Q: The target is a thermonuclease family protein from Alphaproteobacteria: MRYLISVFSIWLAVPAIAQSLHVRDADTIVVDGTPVRLNGVDAPELGTQSGQNAKRWMVNYLRGKSITCELNGDRTHDRWVGVCFADGQDIGAAVIAAGHALDCARFSGGRYARLETPAARSRLRRARYC

The starting binder is a nanobody: AVQLQASGGGFVQPGGSLRLSCAASGFTFSTYNMGWFRQAPGKEREFVSAISRLGSFTYYADSVKGRFTISRDNSKNTVYLQMNSLRAEDTATYYCAAKRGGWFGIGDPEYYEYWGQGTQVTVSS

Predicted structure:
């Protein structure tokens, strides 16, 4: 009796390059190694409890989502400025509607103003340049 | 040999649409940012739009924001420009170009290593 040895070719699928994401704070994210300042979003500083809460919210909100950004060519400090989307949802809209940031109308043209919550308006201080 | 082949141009009325394609060969497409530039007769070549190597970032010249959409398909080594609401001022030869490295200089043609031969877009009544 002859044994037939079948050689099965295993094709290992090459994984797609996954997007990298790091949240610096609630108005700055690092996408594929590029820091992006969310245009028109005024989030509290990390040195405050509100800033820490906003960052935590952003980390949880963005987990598992695909991020795209339309950059506007402006650069501030080490960051590009843009509008970013998580699975097609405007991230700036989401963080402001969640009560963790205020609209910065000087830069947004008022895009997020109607999304501000009353609690956020009373609790957060809008930056002077907004 | 590196080749960028732009296509999809033509004649169109104001308010019309065209979709440009740029097929790439001879280099690792997914490691390059891609840009679209245009040049009308007697004018300097100007930036239109760019997309990052993985498609995460887009950037548009102010004159085309809201009307043009850049996209890429790395499985087909192709970058696209969907042009809607076309105007007479959009009449030009459109060039695709490839830029290695980071996002710095994305709007500056001098930072682009490879260039296509262009495709003509003519918007006239």

Where do they meet?

A: With each chain numbered sequentially, binder CDR2 residues S56 and T58 form backbone hydrogen bonds along a target strand, at C69 and L71. S56 also hydrogen-bonds to target Q19 and D32, while binder F57 covers a largely nonpolar patch of target V31, T34, V36, C69 and L71. From CDR3, W103 rests against target L71 and W80. All structures and shifts in binding here come from computation, not measurement.

Q: What does the first trial, L54R+F57T+T58H, do to the binder?

A: It is predicted to be damaging. R54 gains a salt bridge to target D32 and H58 reaches target E70, but the small T57 gives up target V31, T34 and V36, and binder S56 loses its bond to target Q19. Those losses may outweigh the gains.

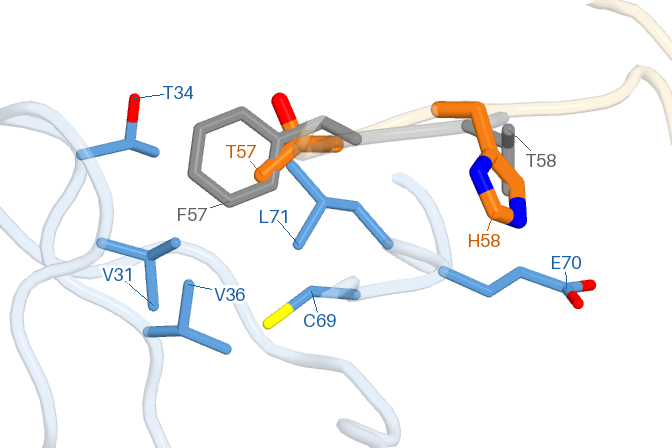
F57T+T58H near target V31, T34, V36 and E70, with old side chains gray, new ones orange and target residues blue. Dashes in these pictures mark polar contacts in a single prediction; some don't hold up in repeat predictions, and the text doesn't count them.

Q: And F57L+W103K+F104M?

A: This is a far poorer predicted binder, with no reliable placement on the target. Replacing the ring at 103 with a charge could be responsible, but the mutations are not separated.

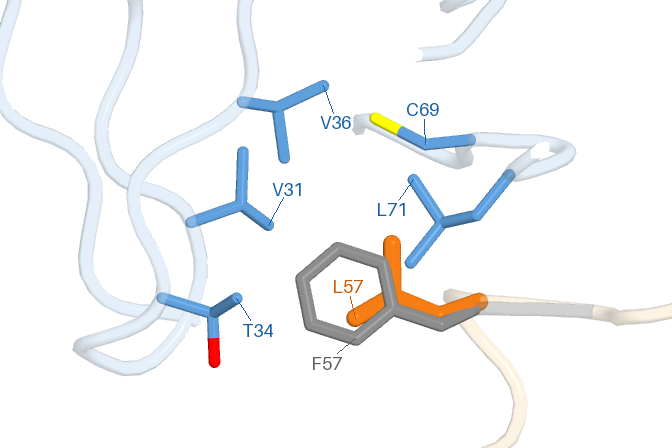
F57L overlaid on the parent's pose, beside target V31, V36 and L71.

Q: How does L54H+Y59L+F104Y fare?

A: The combination is predicted to be damaging. H54 settles against target I17, Y104 meets target R75, and position 59 trades target G73 for L71. These contacts offer no clear explanation.

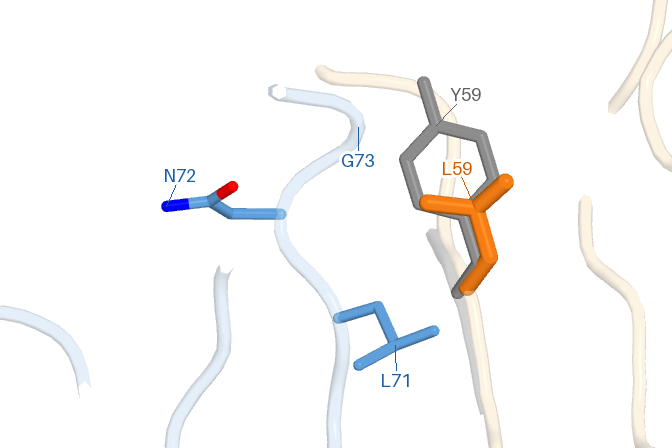
Y59L beside target L71, N72 and G73.

Q: What about T58Y+F104M?

A: It is predicted to be advantageous and becomes the parent. Y58 keeps the backbone bonds and adds packing against target C69 and E70, while M104 leans on target R75, which F104 only grazed. Either could contribute.

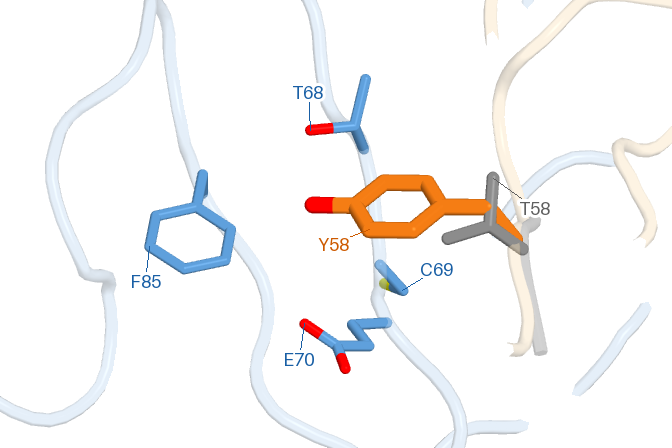
T58Y with target T68, C69, E70 and F85.

Q: What comes of Y58R+Y59D?

A: A poorer predicted binder. R58 retains the backbone bonds without tyrosine's packing, and D59 leaves target N72 and G73. Exchanging both rings for charged side chains seems to thin the interface.

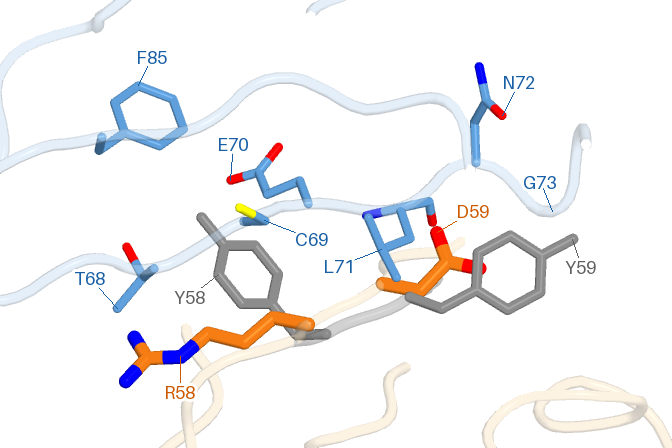
Y58R+Y59D along target C69 to G73.

Q: And F57Y+Y59L+M104H?

A: This gives a better predicted binder, and all three mutations carry forward. Y57, with its added hydroxyl, hydrogen-bonds to target T34 but loses V36. L59 contacts target L71 and N72, and H104 only brushes target R75. The new bond may help, though nothing isolates it.

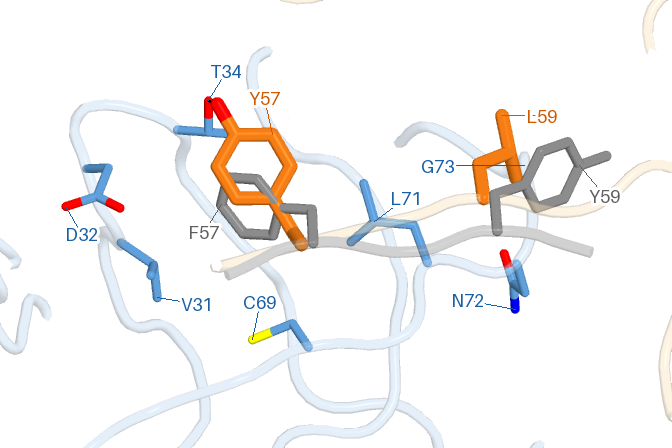
F57Y+Y59L with target V31, T34, L71 and N72.

Q: What happens with the reversion Y58T?

A: It is predicted to be severely damaging, leaving no dependable pose. This single mutation suggests that tyrosine's packing on target C69 and E70 matters greatly in this parent, although the starting design docks with threonine.

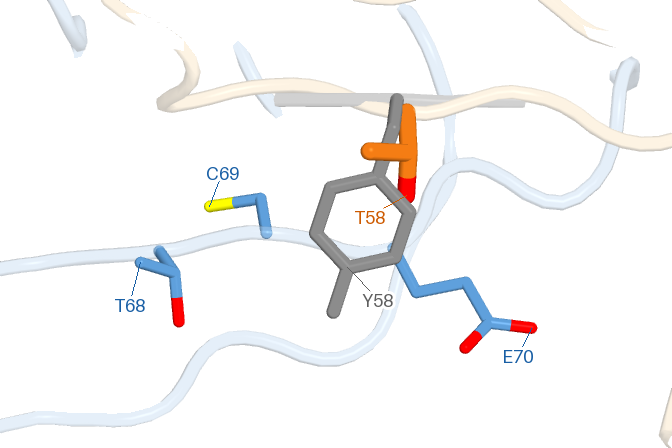
Y58T overlaid on the parent's pose, near target T68, C69 and E70.

Q: How about S30G+W103M?

A: The pair makes a much poorer predicted binder. G30 loses only a faint contact with target I17, whereas M103 keeps target W80 but lets go of L71. Binder Y57 also rearranges its hydrogen bonds, and L59 leaves target N72. Losing the broad tryptophan ring is the likelier cause.

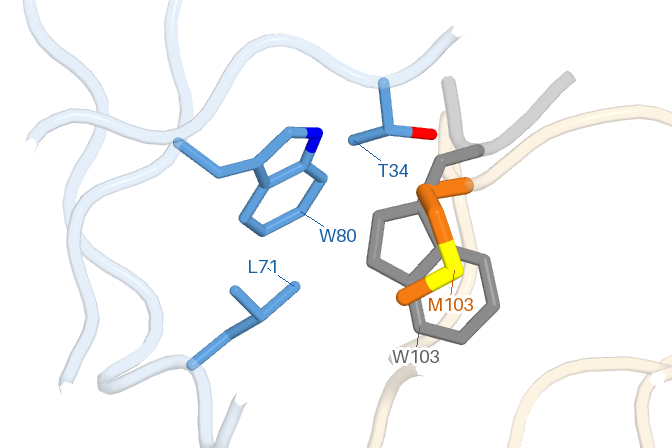
W103M beside target T34, L71 and W80.

Q: And Y58T+W103F?

A: That is predicted to be very damaging, and the binder's position is uncertain. Y58T has this effect alone, so little can be inferred about phenylalanine at 103.

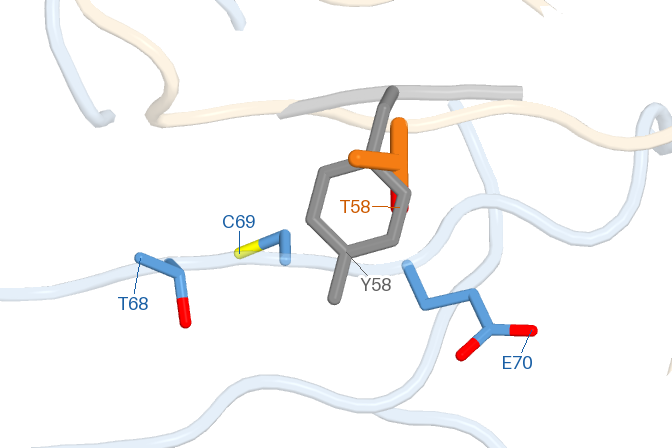
Y58T beside target T68, C69 and E70.

Q: What does S30W+Y58L+W103H give?

A: A far poorer predicted binder, without a trustworthy pose from which to read contacts. It replaces both Y58 and W103, which plausibly steady the parent against the target strand.

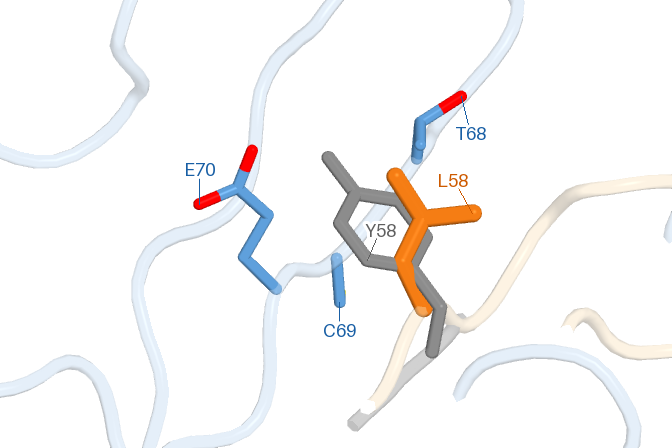
Y58L near target T68, C69 and E70.

Q: What about Y57W alone?

A: It is predicted to be strongly damaging. W57 still hydrogen-bonds to target T34 and adds a bond to the target V31 backbone, yet stops packing against V31, while binder L59 loses target N72. The double ring may be too bulky for this patch.

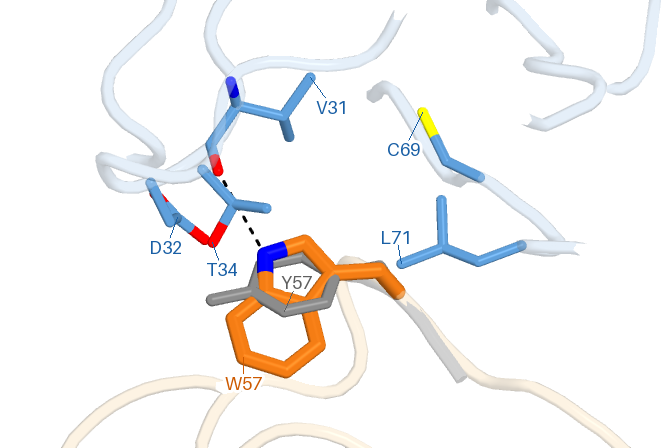
Y57W among target V31, T34, C69 and L71.

Q: And Y57L?

A: Leucine is predicted to be advantageous, making this the new parent. It keeps target V31, T34 and C69, while dropping the L71 contact and the T34 hydrogen bond. Contacts alone don't explain the gain, but a compact nonpolar side chain may fit more comfortably. The earlier result for F57L+W103K+F104M may therefore reflect its CDR3 mutations.

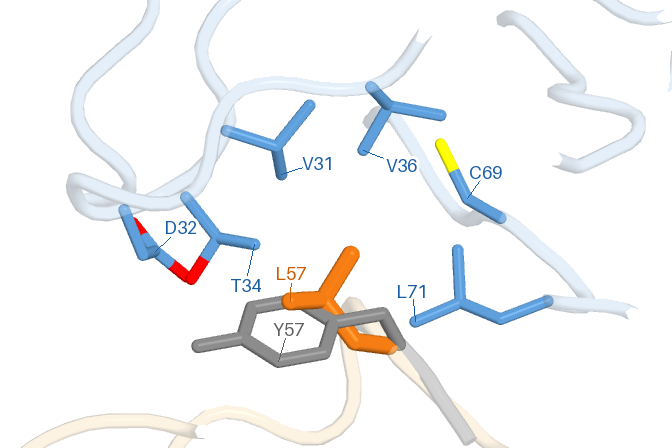
Y57L among target V31, T34, C69 and L71.

Q: What is the effect of L54Y?

A: It is predicted to be tolerated, with essentially no change, so the parent stays. Y54 extends beyond target I17 to Q19 and D32. Binder R53 gains a salt bridge to target D32 as binder S56 loses its bond there, perhaps an even trade.

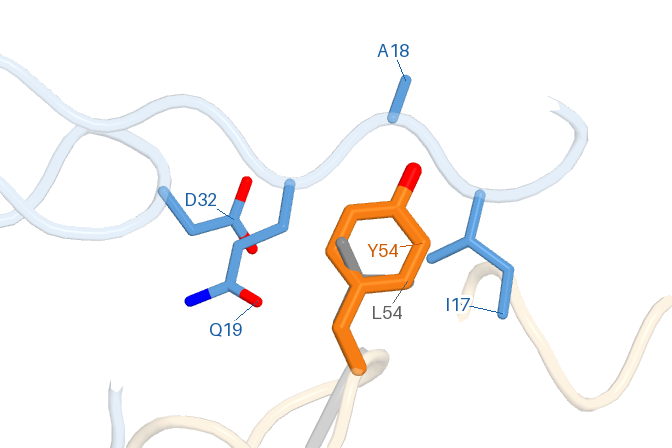
L54Y beside target I17, A18, Q19 and D32.

Q: How does S56V+L57F+Y58K compare?

A: It is a much poorer predicted binder. F57 regains target V36 and L71, but V56 lacks serine's hydroxyl and the bonds to target Q19 and D32, and K58 lacks tyrosine's packing. In the binder framework, Y60 loses target E70, and K65 its bond to the target N72 backbone. The backbone pairing at 56 and 58 survives, apparently insufficient by itself.

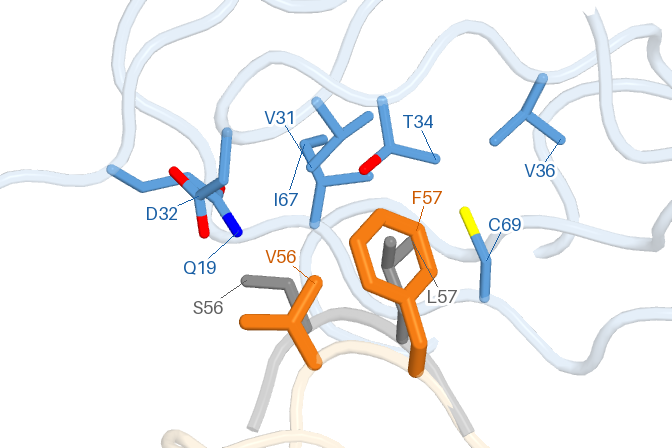
S56V+L57F with target Q19, V31, D32 and V36.

Q: And S56F+Y58N?

A: Together they are predicted to be highly damaging. F56 lies against target Q19 instead of hydrogen-bonding to Q19 and D32, and N58 packs against target E70 but no longer C69. A new salt bridge from binder R53 to target D32 appears not to compensate.

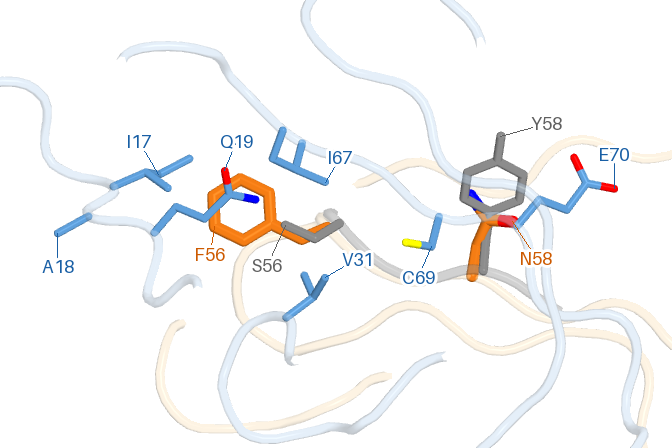
S56F+Y58N near target Q19, C69 and E70.

Q: What about L54I+Y58M?

A: The result is a poorer predicted binder. I54 adds contacts with target Q19 and D32, but M58 keeps only the backbone bonds, and binder Y60 loses target E70. Removal of the ring at 58 is again a plausible cause.

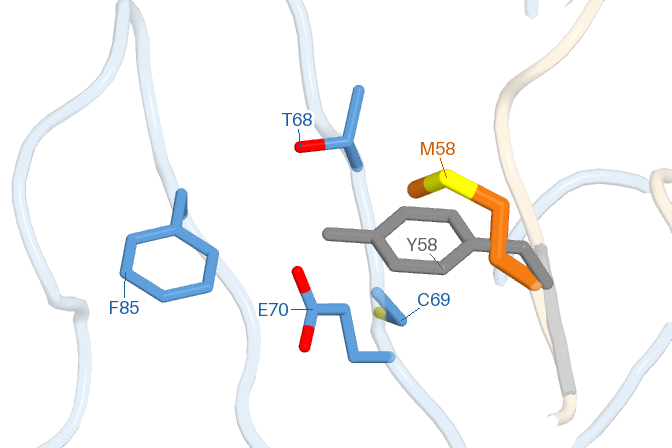
Y58M with target T68, C69, E70 and F85.

Q: Which design is best overall?

A: The one carrying F57L+T58Y+Y59L+F104H, a far better predicted binder than the start, with a confidently modelled interface: AVQLQASGGGFVQPGGSLRLSCAASGFTFSTYNMGWFRQAPGKEREFVSAISRLGSLYLYADSVKGRFTISRDNSKNTVYLQMNSLRAEDTATYYCAAKRGGWHGIGDPEYYEYWGQGTQVTVSS

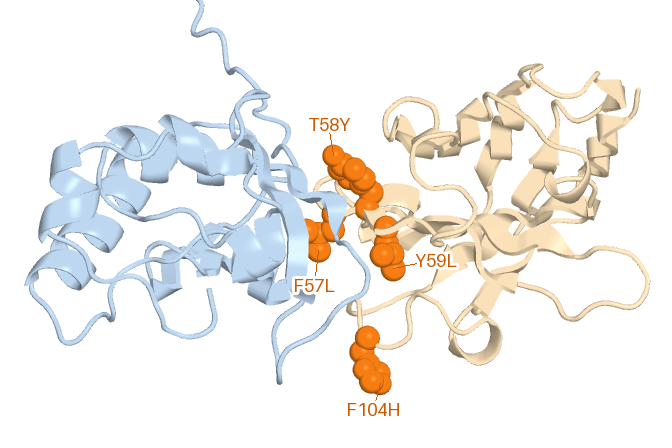
The final complex, with the target pale blue, the binder pale orange and side chains that differ from the start as orange spheres.

Q: What does this target want from a binder?

A: The predictions favor a CDR2 backbone paired with target C69 and L71, supported by well-fitted side chains. That means a small hydrogen-bonding serine at 56 for target Q19 and D32, a medium nonpolar leucine at 57 for target V31, T34 and C69, and tyrosine at 58 against target C69 and E70. In CDR3 they favor W103, spanning target T34, L71 and W80. The cases for S56 and W103 are less certain, since neither is mutated alone, and the same holds for L59 and H104. Binder position 54 accepts leucine or tyrosine.

They disfavor tryptophan at 57 and threonine at 58, and probably also other replacements of Y58, nonpolar residues at 56 and smaller ones at 103. An extra hydrogen bond or salt bridge does not appear to repay the loss of this central fit.